# Substitutions in a minibinder against a rhodanese-like protein

The target is a rhodanese-like domain-containing protein from Acidithiobacillus sp.: MSRQCPRIKLTDLRNFITYHHPENRHARQESGRFKCHRYEDFVARDKTSLDIFGRRAYRKAGICTVYTQMPFDPPGIHTDLQDEVNTMNTEAILQKAQERAKAAGKRHAGDLTPEEAHAVLREHPKAILVDVRSQPELDFSGFVEGCCHVPWQLYPGMTPNADFDAELRKKAQPDDLLLLLCRTGGRSLAAAEHLADLGYGHCYNILGGLEGKPDTHGQRGKVEGWKASGLPWRHK

The starting binder has 71 residues in a three-helix design: MTKSQRQWFLMEALYAIVEYTPNDDPILQEMRRLSREFNRTDDPAEASRLFEEFLKAFEALQDKREREAAQ

A model of the two together, with the target as the first chain:
Amino acid sequence: MSRQCPRIKLTDLRNFITYHHPENRHARQESGRFKCHRYEDFVARDKTSLDIFGRRAYRKAGICTVYTQMPFDPPGIHTDLQDEVNTMNTEAILQKAQERAKAAGKRHAGDLTPEEAHAVLREHPKAILVDVRSQPELDFSGFVEGCCHVPWQLYPGMTPNADFDAELRKKAQPDDLLLLLCRTGGRSLAAAEHLADLGYGHCYNILGGLEGKPDTHGQRGKVEGWKASGLPWRHK
Amino acid sequence: MTKSQRQWFLMEALYAIVEYTPNDDPILQEMRRLSREFNRTDDPAEASRLFEEFLKAFEALQDKREREAAQ
């Protein structure tokens, strides 16, 4: 099997990147012609996977970022943590997240609280929420509207998704800001570190996931995670 | 190449080699480490050094594969 992988010349790879990288579309635009060749269009030659403008699922997630308009803050009930997150700019939030992951020895870019992740999704035009849960979990336990779904493990059996890398590559680019969500933060941590090992530079894990650990009565969504933080989510 | 173009280069090289290389191969592990550090640094000189070291590791891994295939 390994004998079938021919040597990749550095010059060929550099030429591929130079020709197909999005920044080079501007050079053609300056010449008075508009020609858009997306990286995924070159790699994925299946025309049925993209529309005529090359739109992807993650682009839809970026347009429909989770946003909660707070029309009125109740007096004396607003928490200090919520106030801090609401006033921090995205860059400060991401830097704090990076420091957490680095301090913990993790390989990916950063760890976000659910409140921080929501703030980033609301404010950062290129942020993509990636739900890495199995399909039945989205179908029956709820989901964050606008997410891009790429399962890390498959039901039944929760076996590894052998197509995870190929599926994500169709929906994201290496410099995209990816916020990864699972049930409790475990699978999304594994996915974030895996993608960092593949060269994705901006993968952030959402601590506690959608539902977090159960409370003393065995109920999730009460003590940690996106649901416990009061952030917007829904059932299908 | 810009930093973004170099990020794309790192990913393409890793995608091309990871499937055919044992996960515990020390050269592959070094490539992964260099890629992560490249993505973390804001210092252009450090980024350039890390990228050049990644290129050397990538070529060394390909040399090793060719030697093993010729046995």

The site mixes nonpolar surface with charged side chains. Binder helix 1 lies across target Leu13, Phe16, Ile17 and His21, reaching Arg169, Pro174, Leu198 and Tyr200. Helix 2 meets target Asp197 and the loop around Arg107, while helix 3 covers target Arg7, Ile8 and Leu10.

All structures and outcomes here are computed, not measured. Each variant is made from the best design so far, called the parent.

## E12P + A13D

Binder Glu12 lies against target Leu13 and Phe16 and forms a salt bridge with Arg169; binder Ala13 grazes target Leu13. Introducing E12P + A13D is predicted to lower binding sharply. No reliable complex emerges, and the parent stays. Proline may distort helix 1 while removing the bridge, and aspartate puts charge beside a nonpolar side chain.

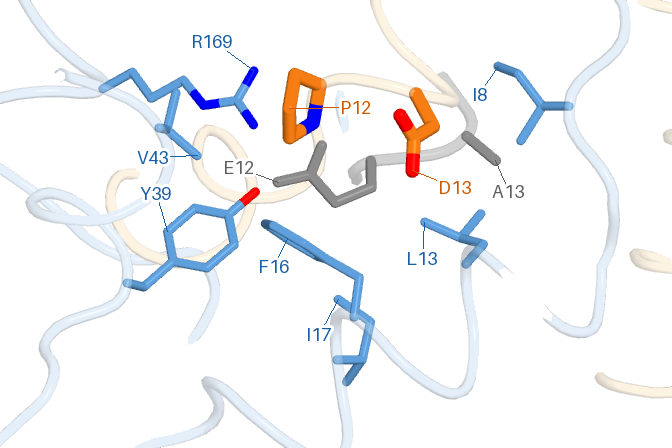
E12P + A13D on the parent's pose near target Leu13, Phe16 and Arg169, with old side chains gray, new ones orange and target residues blue. Here and below, any dashes link polar atoms that lie close in one sampled model; the text follows the consensus of the predictions, so the two can differ.

## L55R + F58A

Binder Leu55 and Phe58 both touch target Leu10, and the phenylalanine also reaches target Ile8. The modeled pair appears to impair binding severely, leaving the binder's placement uncertain. Adding a charge and removing an aromatic ring probably spoils this hydrophobic patch, although the two effects cannot be separated.

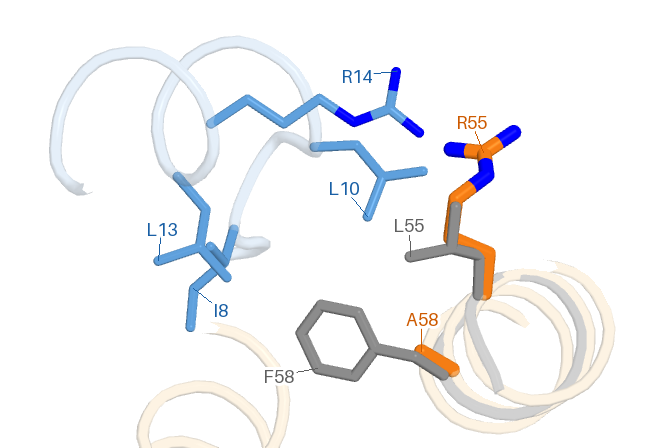
L55R + F58A on the parent's pose, beside target Ile8 and Leu10.

## E12R + Y15M + E59D

Binder Glu12 and Glu59 pair with target Arg169 and Arg7, respectively. Binder Tyr15 hydrogen-bonds to target Tyr200 and the Asp165 backbone. Carrying these substitutions, the binder is predicted to bind far less well than the parent. Its contacts are unresolved, but arginine could repel target Arg169, and methionine lacks tyrosine's hydroxyl.

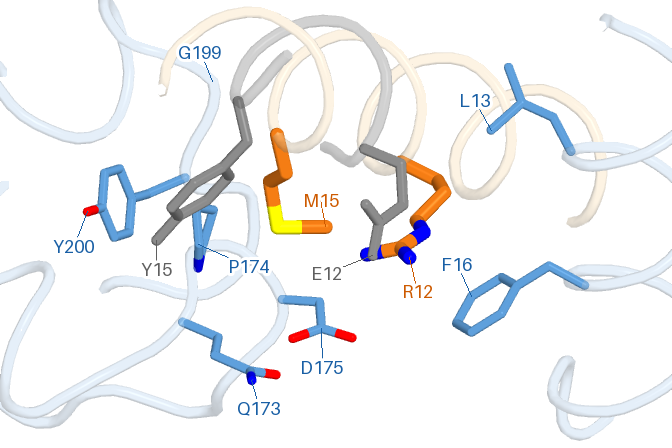
E12R and Y15M, with target Leu13, Phe16 and Tyr200.

## M11D + R36K

Binder Met11 rests against target Tyr39, Pro174 and Tyr200, while binder Arg36 pairs with target Asp197 near Arg107. In the computational screen, this variant is predicted to weaken binding greatly, with no dependable arrangement. Lysine preserves the positive charge, so the likelier cost is stripping water from aspartate among the target's rings.

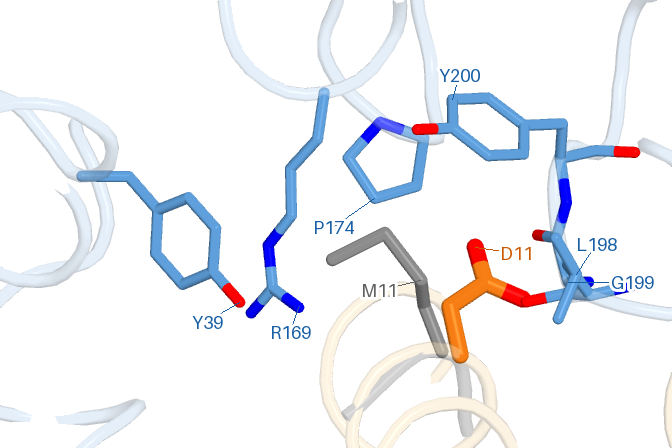
M11D on the parent's pose, among target Tyr39, Pro174 and Tyr200.

## E12F + Q62V

Binder Glu12 bridges to target Arg169, and binder Gln62 hydrogen-bonds to the backbone of target Ile8. Introducing E12F + Q62V is expected to lower binding steeply. The complex is poorly defined, plausibly because neither nonpolar replacement can supply those polar interactions.

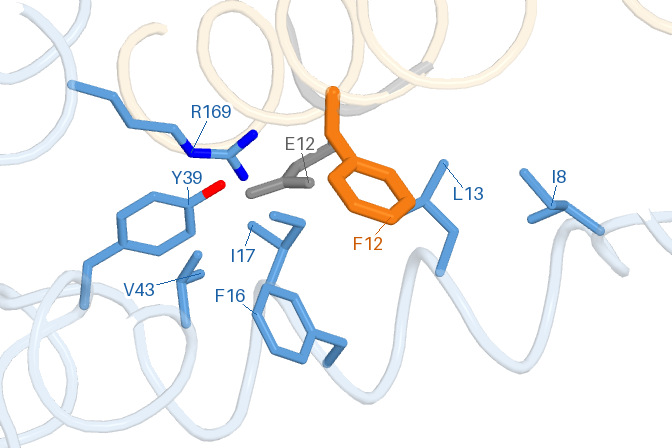
E12F on the parent's pose, near target Leu13, Phe16 and Arg169.

## E12V + N39D

Binder Glu12, the partner of target Arg169, now changes alongside binder Asn39, which hydrogen-bonds to the target Gly199 backbone. As modeled, the combination appears to impair binding heavily and gives no trustworthy pose. Valine cannot form the salt bridge, and aspartate lacks asparagine's hydrogen-bond donor; either may matter.

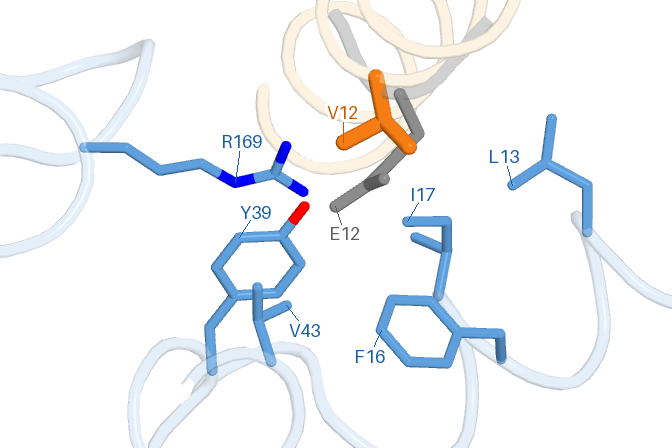
E12V on the parent's pose, facing target Leu13, Phe16 and Arg169.

## R6M + L55A + E59D

Binder Arg6 has no stable target contact, binder Leu55 touches target Leu10, and binder Glu59 contacts target Arg7 and Leu10. With all three replaced, the binder is improved in predicted binding and becomes the parent.

Binder Asp59 keeps the salt bridge to target Arg7, Ala55 only brushes the target, and Met6 remains unengaged. Elsewhere, binder Gln7 and Trp8 gain hydrogen bonds to target Gly199 and Asp175, respectively, while binder Arg36 loses its salt bridge. Shorter side chains on helix 3 may let the binder settle differently, but no single substitution can be credited.

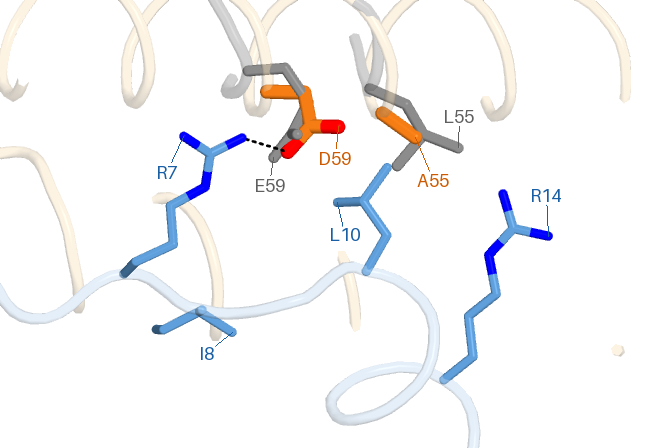
E59D and L55A beside target Arg7, Leu10 and Arg14.

## Y20V + R65W

Binder Tyr20 lies along target Arg3, Gln4 and Cys5, and binder Arg65 also touches that cysteine. The screen predicts much weaker binding, without a settled pose. Valine may be too short to cover this loop, or tryptophan too bulky to fit beside it.

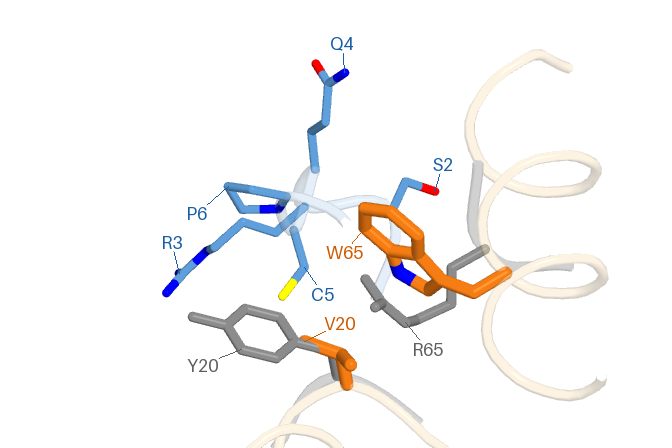
Y20V + R65W along target Arg3, Gln4 and Cys5.

## M11Q + R65E

In this parent, binder Met11 contacts target Pro174, Gly199 and Tyr200, and binder Arg65 contacts target Cys5. Introducing M11Q + R65E is predicted to raise binding, and both substitutions carry forward.

Binder Gln11 keeps the same neighbors, while Glu65 makes no lasting target contact. A neutral amide of about methionine's length may suit this partly polar spot better than the aspartate tried earlier, though the contacts do not clearly explain the gain.

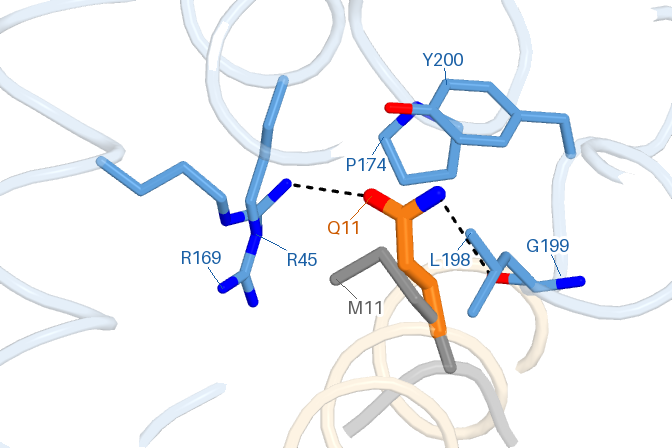
M11Q among target Pro174, Gly199 and Tyr200.

## A55N + A69E

Binder Ala55 lightly touches target Leu10 and Arg14, and binder Ala69 just reaches target Gln4. This pair, when modeled, appears to impair binding greatly.

Binder Asn55 remains marginal, Glu69 lies against target Gln4 and hydrogen-bonds to the Cys5 backbone, and binder Phe51 loses contact with target Arg14. These shifts hardly explain so large a decline, but they show that an added hydrogen bond need not mean a better design.

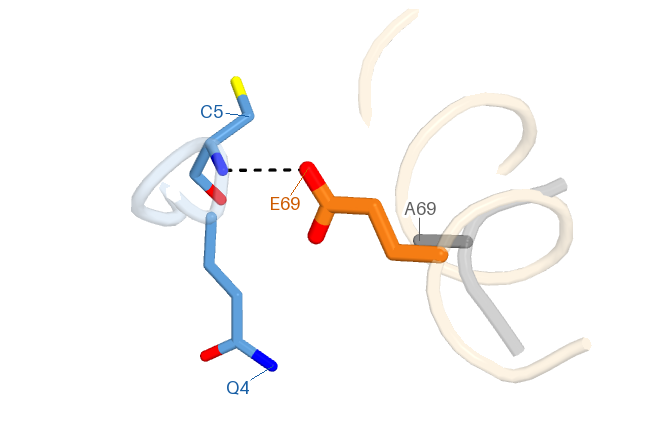
A69E beside target Gln4 and Cys5.

## F9V + F58I + Q62K

Binder Phe9 covers target Leu13 and Arg14, binder Phe58 covers target Ile8 and Leu10, and binder Gln62 bonds to the target Ile8 backbone. Carrying these substitutions, the binder falls far below the parent in predicted binding and cannot be placed reliably. Smaller branched side chains probably leave gaps, and lysine may not reproduce glutamine's hydrogen bond.

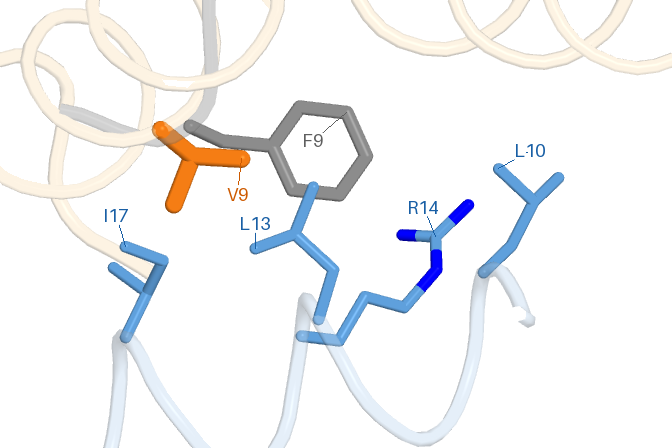
F9V on the parent's pose, near target Leu13 and Arg14.

## R40H + A55L

Binder Arg40 hydrogen-bonds to the target Lys106 backbone, while binder Ala55 skims target Leu10 and Arg14. The screen predicts that R40H + A55L weakens binding substantially, leaving no clear interface. Histidine may fall short of the loop. Leucine was accommodated in the starting design, but restoring it could undo part of the earlier gain.

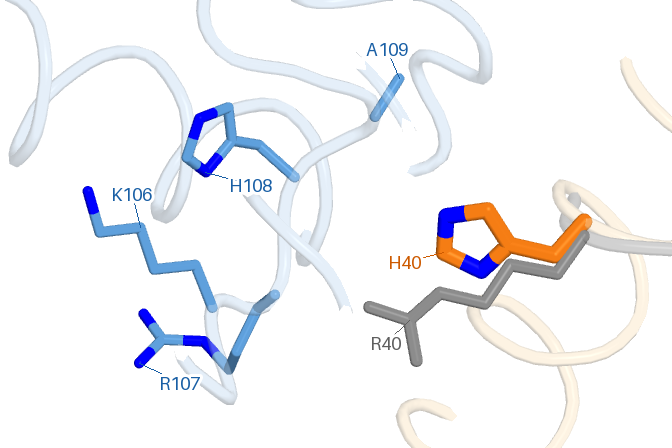
R40H on the parent's pose, beside target Lys106, Arg107 and His108.

## S4G + R32K + N39D

Binder Ser4 hydrogen-bonds to target His21 and Asp175; binder Arg32 and Asn39 touch target Asp197 and Gly201, respectively. Introducing these substitutions is expected to lower binding drastically. The new contacts are uncertain, but glycine removes the hydroxyl and may loosen the start of helix 1. The helix 2 changes could also contribute.

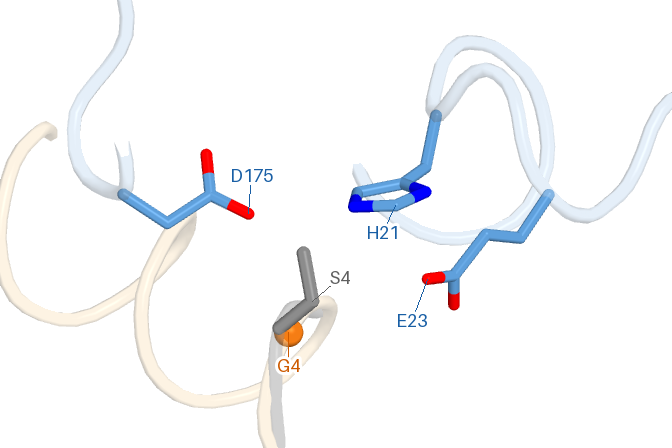
S4G on the parent's pose, with target His21, Glu23 and Asp175.

## L14F + E65R

Binder Leu14 rests on target Leu198, and binder Glu65 has no regular target partner. What is modeled here is L14F with a return to the original arginine, and it appears to enhance binding. This variant becomes the parent.

Binder Phe14 spans target Leu198 and Gly199, whereas binder Arg65 only grazes target Cys5. Broader aromatic packing is a plausible cause. Since exchanges in both directions at binder position 65 accompany gains, its charge probably matters little.

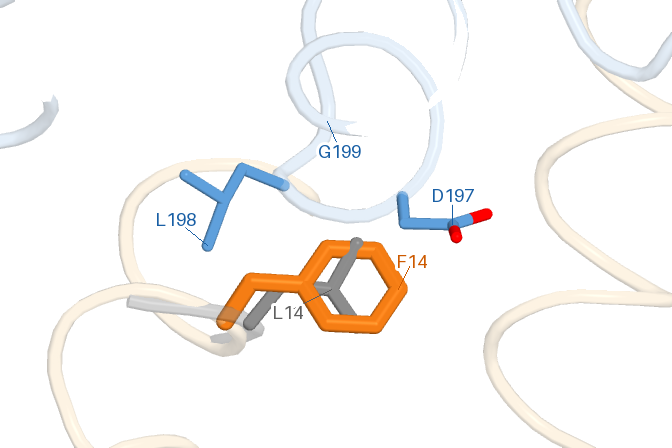
L14F beside target Asp197, Leu198 and Gly199.

## S4A + Y15R + Q62R

All three binder residues make hydrogen bonds: Ser4 to target His21 and Asp175, Tyr15 to target Asp165 and Tyr200, and Gln62 to target Ile8. Relative to the parent, the variant is severely impaired in predicted binding, with no convincing pose. Alanine lacks the hydroxyl, and the new arginines may be repelled by target Arg169 and Arg7.

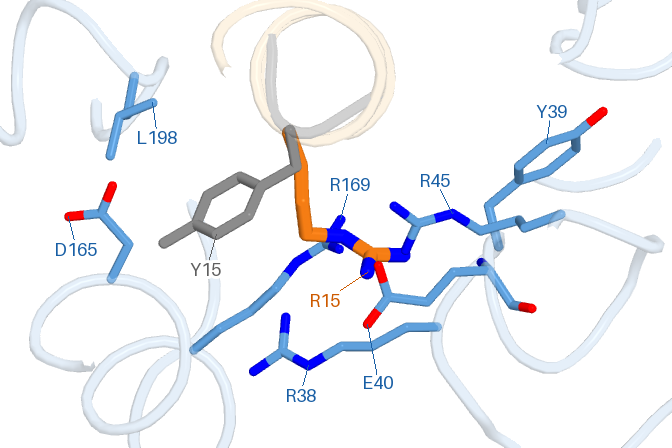
Y15R on the parent's pose, near target Asp165, Arg169 and Leu198.

## F14L + Y15S + E66I

Binder Phe14 and Tyr15 share target Leu198, the tyrosine also bonding to target Asp165 and Tyr200. Binder Glu66 pairs with target Arg7. The screen predicts far weaker binding and yields no reliable complex. Losing two adjacent rings and a salt bridge is the likely cause; serine keeps a hydroxyl but lacks tyrosine's reach.

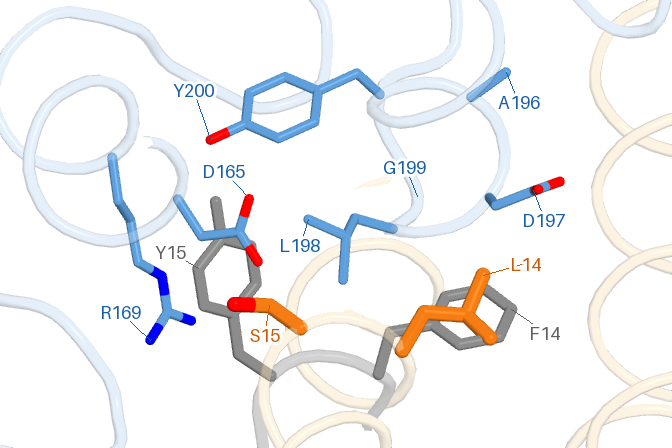
Y15S and F14L on the parent's pose, with target Asp165, Leu198 and Tyr200.

## S4Y + E12F

Binder Ser4 links target His21 and Asp175, and binder Glu12 pairs with target Arg169. Introducing S4Y + E12F is predicted to lower binding sharply, leaving the pose undetermined. Tyrosine may crowd a space suited to serine, and phenylalanine again removes the negative charge facing the arginine.

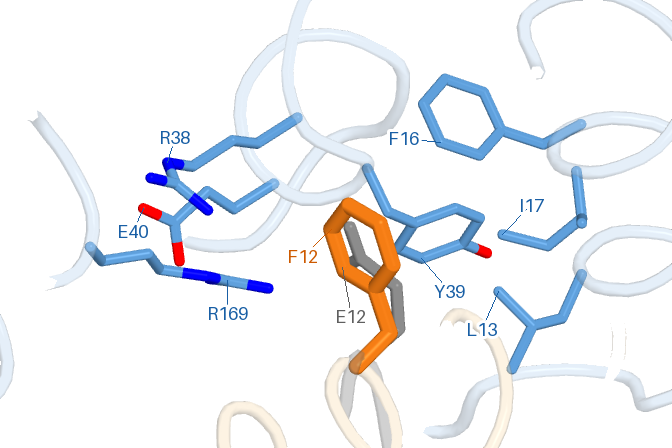
E12F on the parent's pose, beside target Phe16, Tyr39 and Arg169.

## D59Y + Q62F

Binder Asp59 forms a salt bridge with target Arg7, while binder Gln62 lies against that arginine and bonds to the target Ile8 backbone. The modeled substitutions appear to impair binding severely, and no clear arrangement results. Two bulky rings probably crowd the loop while sacrificing both polar interactions.

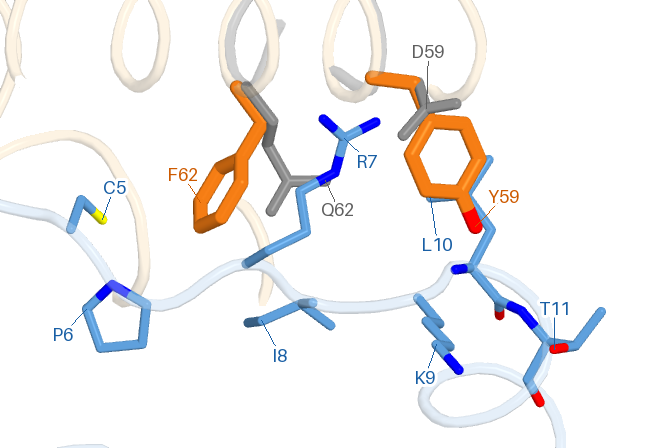
D59Y + Q62F near target Arg7, Ile8 and Leu10.

## The best design and what the target favors

The best design carries R6M + M11Q + L14F + L55A + E59D: MTKSQMQWFLQEAFYAIVEYTPNDDPILQEMRRLSREFNRTDDPAEASRLFEEFAKAFDALQDKREREAAQ

Its interface is modeled with confidence, and its predicted binding is far better than that of the starting design.

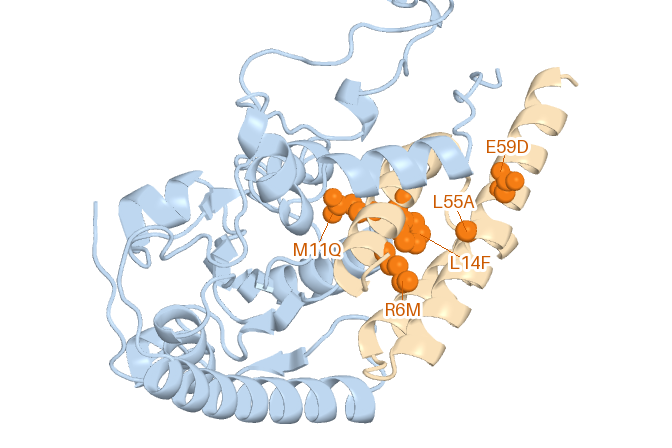
The whole final complex, with the target pale blue, the binder pale orange and side chains that differ from the start as orange spheres.

Because substitutions always come in groups, preferences at individual positions are inferences. On binder helix 1, the predictions favor an aromatic face of Trp8, Phe9, Phe14 and Tyr15, with a small hydrogen-bonding Ser4, a neutral Gln11 and an acidic Glu12 opposite target Arg169. Every variant replacing binder Glu12 or Tyr15 fares far worse.

On binder helix 3, they favor a small residue at 55, Phe58 against target Leu10, acids at 59, 63 and 66 around target Arg7, and the Gln62 amide at the target Ile8 backbone. On binder helix 2, they favor keeping a neutral Asn39 and a long Arg40 against the target's loops.

The predictions disfavor proline within helix 1, new charges against nonpolar patches, added positive charge facing target Arg7 or Arg169, smaller replacements for interface aromatics, and bulky rings in place of compact polar contacts.